# Fitting a minibinder to a charged ridge on DinB

On the bacterial damage-inducible protein DinB, the surface covered by this binder centered on a helix running through K65, L69, R73 and E77, a ridge of charged and greasy side chains. To one side lay a proline-rich stretch containing P85, P86, A87 and P90. To the other lay an aromatic patch, F128 and F129, with D130 and R141 nearby.

The target sequence: MPMTYSYVAIPDAEVPRASAPVFQHLLNTYASETNKVVSIWREFKSAELPFRPHPRSSTVEDIFKHQLLSERRFFGEFLGVPEPPPAQVPPVGQTPEDFIARMRELALPRMSFLASQSEKWWLEVVPFFDVRRERIWVFWRRVLHTAHHRTQLTVYLRLLGKDVPSTYGPTADVTWTGADPTQTVEAAGRG

The starting design, a 63-residue minibinder: MNVEKMTTSELQFLYDAMKFGPEAAYSYGLSKKEIRENAKIARKATPEDLERVVRELERRGAL

Co-folded model of the target and the binder:
Amino acid sequence: MPMTYSYVAIPDAEVPRASAPVFQHLLNTYASETNKVVSIWREFKSAELPFRPHPRSSTVEDIFKHQLLSERRFFGEFLGVPEPPPAQVPPVGQTPEDFIARMRELALPRMSFLASQSEKWWLEVVPFFDVRRERIWVFWRRVLHTAHHRTQLTVYLRLLGKDVPSTYGPTADVTWTGADPTQTVEAAGRG
Amino acid sequence: MNVEKMTTSELQFLYDAMKFGPEAAYSYGLSKKEIRENAKIARKATPEDLERVVRELERRGAL
Repeated sequence: MPMTYSYVAIPDAEVPRASAPVFQHLLNTYASETNKVVSIWREFKSAELPFRPHPRSSTVEDIFKHQLLSERRFFGEFLGVPEPPPAQVPPVGQTPEDFIARMRELALPRMSFLASQSEKWWLEVVPFFDVRRERIWVFWRRVLHTAHHRTQLTVYLRLLGKDVPSTYGPTADVTWTGADPTQTVEAAGRG
Repeated sequence: MNVEKMTTSELQFLYDAMKFGPEAAYSYGLSKKEIRENAKIARKATPEDLERVVRELERRGAL
């Protein structure tokens, strides 16, 4: 059975083919990490968006907004993806469903832009604030930050007494019914 | 500019306003007065001020 997220914002069919085949896995990973994020996000109710575990911690809504705004910052400002201005990034409606729809809406043209880039483009060194880094390094820094906050939100789900969806295999709550992506290339690969 | 004493919302707005102008900046969590005041700060900010804002946002994990 194919691997199943609790919600698929970006189906495999919508992941574009990379012009640089050696970097196809970057687009595949971006899409799969997006699906993992939204699988977690959809488990929150609107009433839970103000929840924080501690007065000095971010709320659920803060984390949702940061994800969208930080992606716009990194992809737009350092990777040259055409992105809307920051004020236009959050959804007009502010339910979890609205945030999820917005994340998908922003991700699709981003993937199309990245798919058209050459191998040389990815390996080119560009300004990143006061240092210089390859574009691929900037990309991975942003993607890894996504995983960081996604994991943070799974702890929030536990504190709210909710089940945690499967993203990297079975959880205490959810049995993995498809091929485990950590065990085979076919299960993890999207090309 | 004393970035250590500014809220994360103020720093996010300043970053956006310096890069894109105040009208395009994300202003969540700021009052109208705070937006006006920080817009004035952004218009007078130097590249060194932007660098300080960036370092502080990074330190907070809010970049």

The binder's first helix met the ridge, the loop after it reached the prolines, and its third helix and tail lay against the aromatic patch. A script chose the mutations, and each mutant was built from the running best and compared with it. All structures and binding effects here were computed, not measured.

## L63V

The predicted outcome of L63V for engagement of the target was essentially no change. The binder's final residue, L63, had hydrogen bonded through its backbone to the target's S70 and R73, while its side chain rested on R73, F74 and F129. Valine gave up the packing on R73 but kept both aromatic partners and the backbone bonds, which may be why a shorter hydrophobic side chain was tolerated. With nothing gained, leucine stayed.

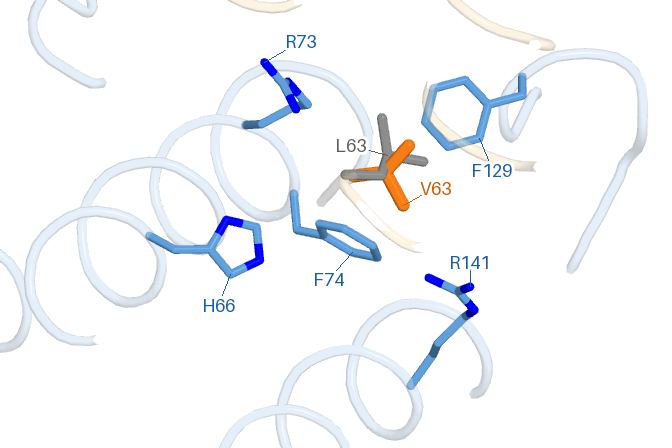
L63V beside H66, R73, F74, F129 and R141, with the old side chain in gray, the new one in orange and the target's residues in blue. These views use one predicted model apiece and draw its polar contacts as dashes; the description keeps to bonds found in a majority of the models.

## D16I and V54F

The mutant carrying D16I and V54F was set against the running best, and its predicted binding was far inferior. In the binder's first helix, D16 had formed a salt bridge with the target's R73 and leaned on P86. In the third helix, V54 had touched the target's F129.

The mutant could not be placed reliably on DinB, so its new contacts were unknown. Isoleucine cannot form a salt bridge, and phenylalanine may have been too bulky beside F129. Either could have been responsible, and both were dropped.

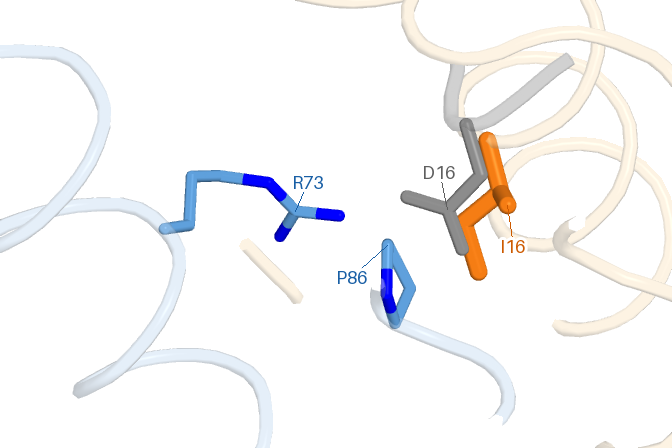
D16I near the target's R73 and P86, with the mutant overlaid on the earlier design's pose.

## V54A

So, V54A versus the running best: the mutant was predicted to bind tighter. Alanine still touched the target's F129, with only a methyl group. Elsewhere, the binder's K19 settled against the target's E77, and the binder's Y26 traded P86 for A87 on the target.

Perhaps the smaller side chain let the binder seat more comfortably, even though its D16 now sat near the like charge of the target's E77. V54A entered the running best.

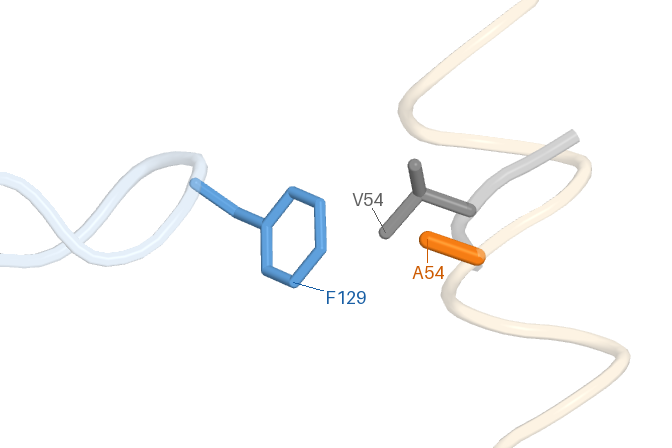
V54A next to the target's F129.

## F20L and Y26R

When F20L and Y26R were modeled together, the complex was severely destabilized. The binder's F20 had lain across the target's R72, E77 and P86. Its loop residue Y26 had hydrogen bonded to the target's K65 and packed against K65, L69, A87 and P90.

No dependable binding arrangement emerged for the mutant. Flat rings suit prolines and the hydrocarbon stems of long charged residues, and this pair removed two rings while putting a positive charge near K65. The damage could not be assigned to either mutation, and neither was kept.

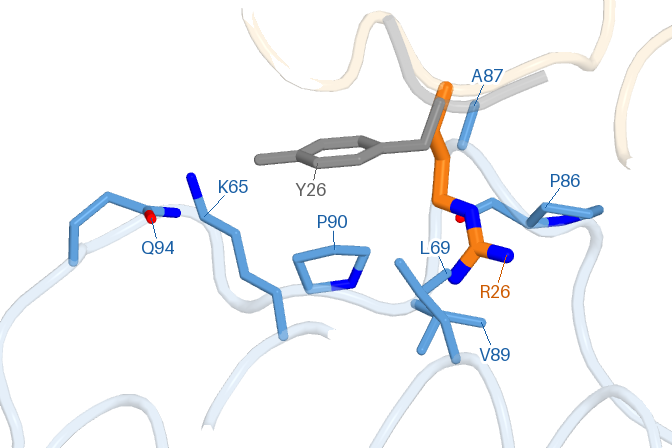
Y26R among the target's K65, L69, P86, A87 and P90, with the mutant superimposed on the earlier design's pose.

## A24D

For engagement of the target, A24D brought a large predicted loss. The binder's A24, in the loop, had made a backbone-to-backbone hydrogen bond with the target's A87. With aspartate, the model found no convincing placement for the binder.

Such a bond needs the chains to approach closely. A larger, charged side chain may have been hard to accommodate there, or may have reshaped the loop. Alanine remained.

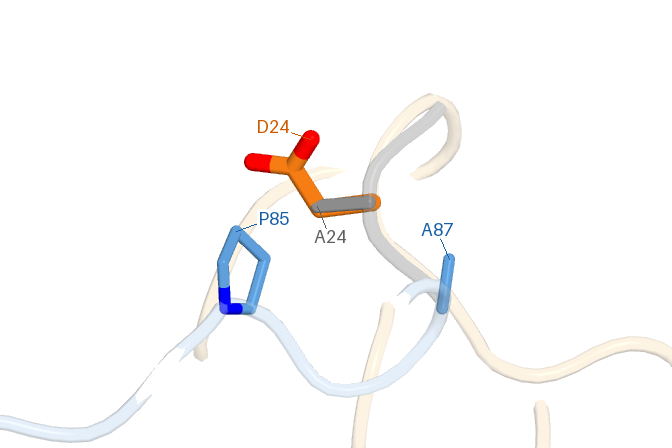
A24D near the target's P85 and A87, shown on the earlier design's pose.

## E51Q

Set against the running best, E51Q showed superior predicted binding. Position 51, in the binder's third helix, only grazed the target's F129 and D130, both before and after the mutation.

The likely explanation was electrostatic. In the starting design, E51 had sat close to the equally negative D130, and glutamine offered nearly the same shape without the charge. The gain came even though the binder's Y26 slipped off the target's A87 and its Y28 left K65. E51Q was carried forward alongside V54A.

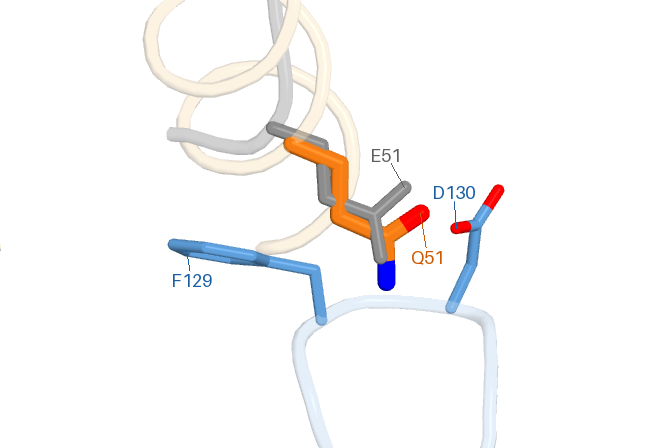
E51Q beside the target's F129 and D130.

## A24D on the E51Q background

A24D versus the updated running best: the mutant was predicted to bind far more weakly. Alanine had still been making its backbone bond to the target's A87, and aspartate again left the binder without a credible docked position. Removing a negative charge in the third helix had evidently not made one acceptable in this loop, and the mutation was discarded.

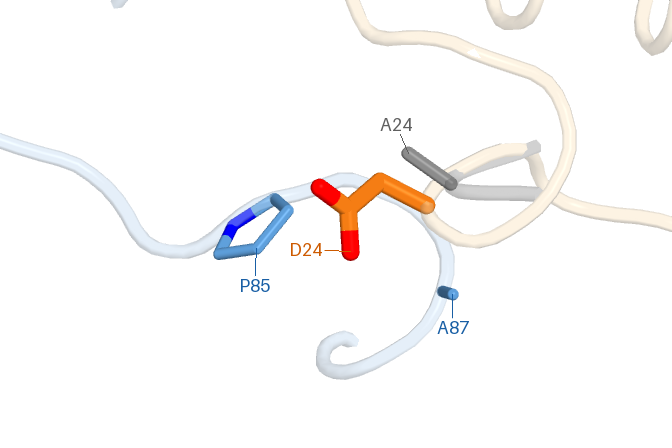
A24D with the target's P85 and A87.

## Y26F and A54V

Modeling Y26F with A54V destabilized the complex. At binder position 26, phenylalanine kept the packing on the target's K65, L69 and P90 and added P86, but lacked the hydroxyl that had bonded to K65. Valine at 54 touched the target's F129, as alanine had. The binder's Q12 and Y15 also lost their hydrogen bonds to the target's R73 and E77, respectively.

Because A54V undid an earlier gain, the loss could not be pinned on the missing hydroxyl. The running best kept Y26 and A54.

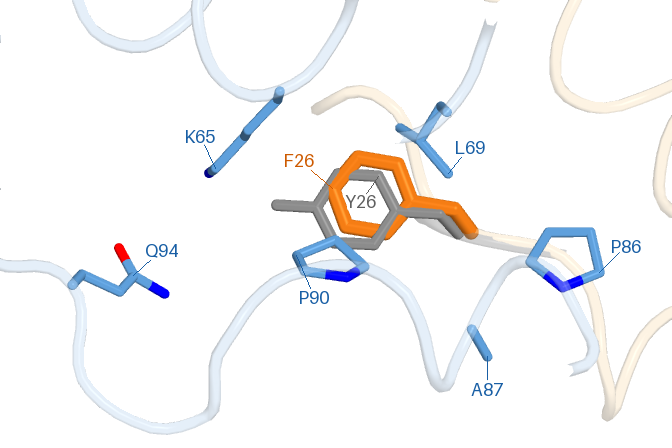
Y26F among the target's K65, L69, P86, A87 and P90.

## Y15N and R55N

The computed outcome of Y15N with R55N was a large loss of engagement. The binder's Y15 had spread over the target's R73, E77 and F129 and hydrogen bonded to E77, whereas asparagine only brushed R73 and E77. The binder's R55 had formed a salt bridge with the target's D130, and asparagine there hardly reached D130 or F129.

Asparagine seemed too short for either job, lacking both the ring's surface and the arginine's charge. Their separate costs were unknown, and neither mutation was retained.

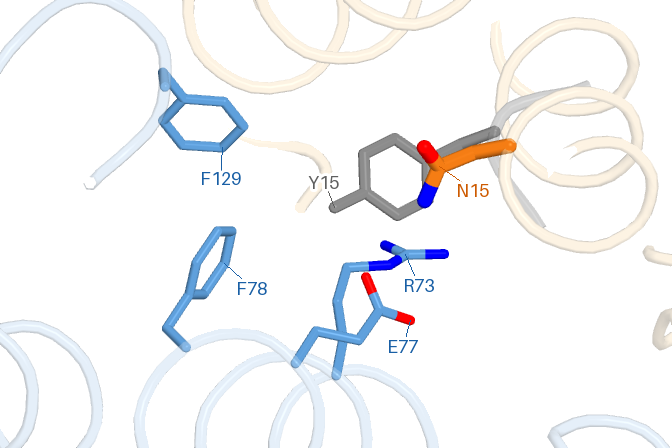
Y15N near the target's R73, E77, F78 and F129.

## Q12D and M18I

The mutant with Q12D and M18I was compared with the running best, and its predicted binding came out ahead. In the binder's first helix, Q12 had hydrogen bonded to the target's R73. Aspartate turned this into a salt bridge, joining the binder's D16 on the same arginine. Neither methionine nor isoleucine at 18 made lasting contact with DinB.

The binder's Y26 also regained the target's P86, while its R55 and E58 picked up packing on F129 and F128, respectively. The new charge pair was an appealing explanation, but M18I might have helped through the binder's own fold. Both joined the running best.

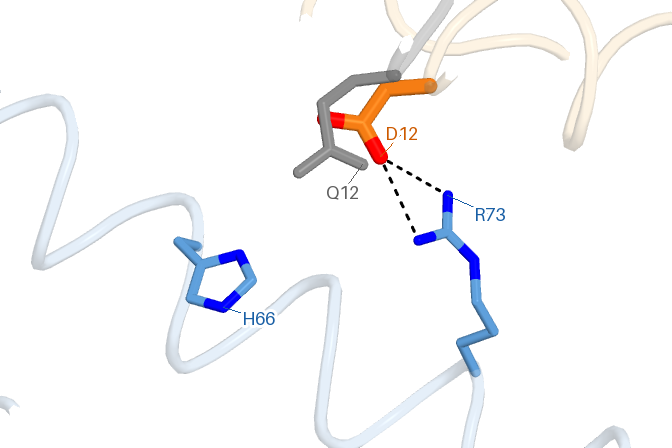
Q12D beside the target's H66 and R73.

## Y26K

So, Y26K versus the running best: the mutant was expected to bind much more weakly. The binder's tyrosine had hydrogen bonded to the target's K65 and nestled among K65, L69, P86 and P90. Lysine held on to none of them.

A flexible, positive chain was probably a poor match for a largely nonpolar hollow edged by another lysine. This single mutation also suggested that Y26R could have contributed to the earlier loss. Tyrosine stayed.

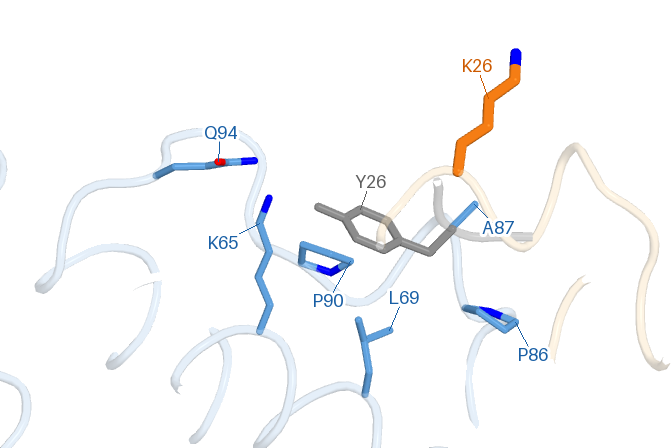
Y26K among the target's K65, L69, P86, A87 and P90.

## A24L and L57Y

When A24L and L57Y were modeled, the complex was greatly destabilized. Leucine at binder position 24 preserved the backbone bond to the target's A87 and added packing on P85. In the third helix, L57 had only skimmed the target's R73, while tyrosine lay against F129.

Meanwhile, established contacts with the target disappeared: the binder's Y15 stopped packing on E77, R55 left F129, and L63 lost its backbone bond to S70. The extra bulk at one or both sites may have pushed the binder out of register. Both mutations were dropped.

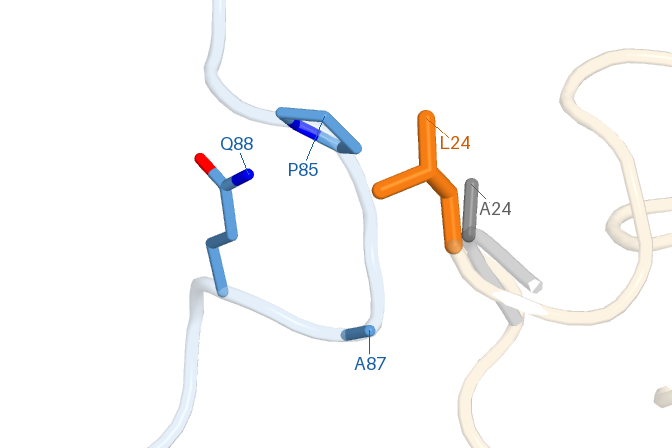
A24L near the target's P85, A87 and Q88.

## Y28W

The effect of Y28W on predicted engagement was a loss. In the binder's loop, Y28 had rested on the target's L69, and tryptophan extended this to K65 and H66. However, the binder's Y26 came off the target's P86, and its D16 moved near the like charge of E77.

The larger ring may have disturbed its neighbors, though the contacts did not fully explain the result. Y28 was retained.

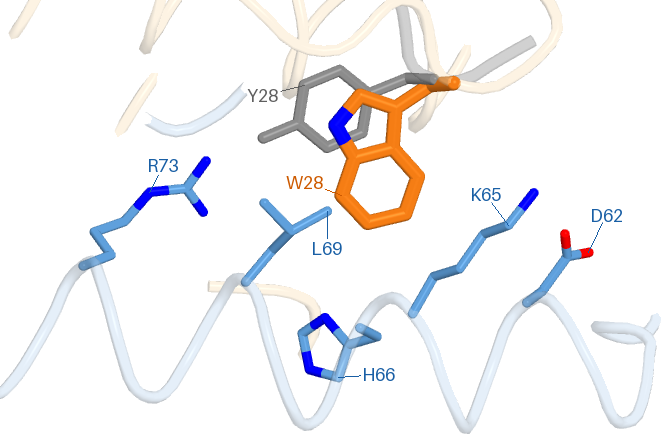
Y28W beside the target's D62, K65, H66, L69 and R73.

## D12E and R55Y

Against the running best, the mutant with D12E and R55Y had far inferior predicted binding. Glutamate at binder position 12 kept the negative charge but lost the salt bridge to the target's R73, making only glancing contact with H66. Tyrosine at 55 replaced the salt bridge to the target's D130 with a hydrogen bond and packing, and no longer rested on F129.

The binder's E58 also lifted off the target's F128 and F129. Losing charge pairs in both helices plausibly explained the drop, although their shares could not be separated. Neither mutation was kept.

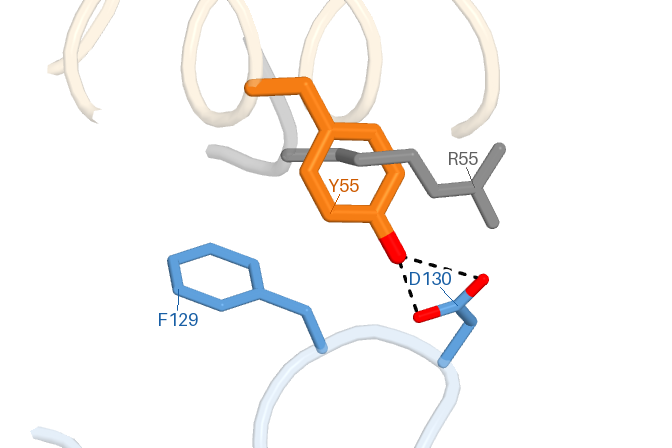
R55Y next to the target's F129 and D130.

## A24M and R55Q

A24M with R55Q versus the running best: the mutant was predicted to bind more weakly. Like leucine, methionine at binder position 24 kept the backbone bond to the target's A87 and reached P85. Glutamine at 55 hydrogen bonded to the target's D130, but gave up the salt bridge and the packing on F129.

The binder's Y26 lost the target's P86, and new contacts from its D12 and Y28 apparently did not compensate. Crowding at 24, the missing charge at 55, or both could have been the cause. The running best stood.

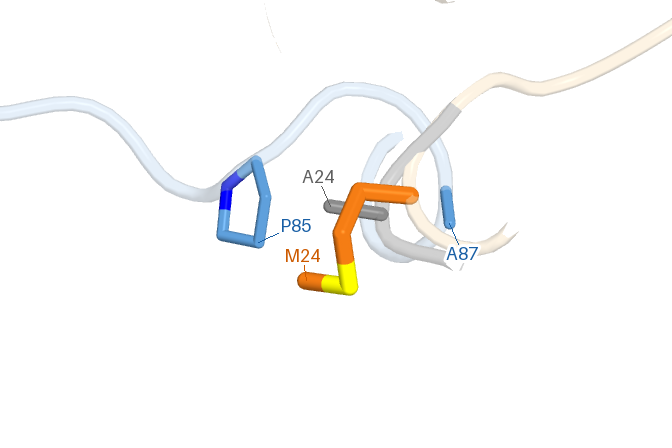
A24M near the target's P85 and A87.

## The resulting design

The best design overall carried Q12D, M18I, E51Q and V54A. It was predicted to bind far better than the starting design, with a confidently modeled interface.

Its sequence: MNVEKMTTSELDFLYDAIKFGPEAAYSYGLSKKEIRENAKIARKATPEDLQRVARELERRGAL

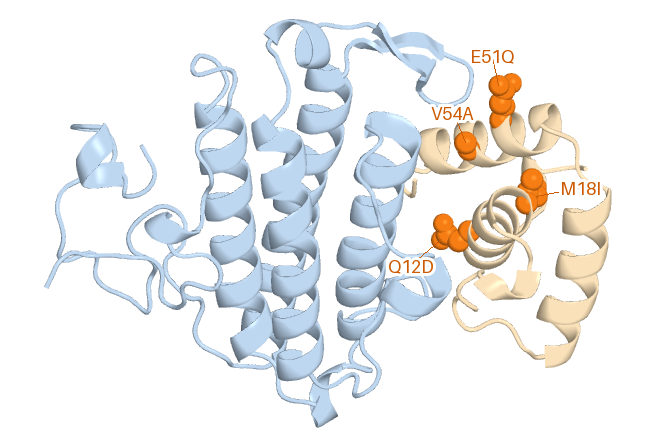
The whole final complex, with the target in pale blue, the binder in pale orange and the side chains that differ from the start as orange spheres.

## What DinB wanted from a binder

Along the ridge, the predictions favored complementary charges backed by flat rings. The binder's D12 and D16 paired with the target's R73, and K19 with E77, while Y15 and F20 covered the surrounding side chains. Length seemed to matter as well as charge, since glutamate at 12 missed the arginine.

In the binder's loop, the predictions favored a small alanine at 24, whose backbone bonded to the target's A87, and tyrosines at 26 and 28. Aspartate at 24, lysine at 26 and tryptophan at 28 each hurt on their own. Bulky hydrophobic residues at 24 appeared only in losing double mutants.

At the aromatic patch, the favored design had a neutral residue at binder position 51 near the target's D130, a small one at 54 against F129, and arginine at 55 to pair with D130. The binder's E58 paired with the target's R141, and either leucine or valine served at 63. Overall, the predictions favored well-placed charges and a close fit, and argued against like charges at the interface or extra bulk that adds contacts while disturbing existing ones.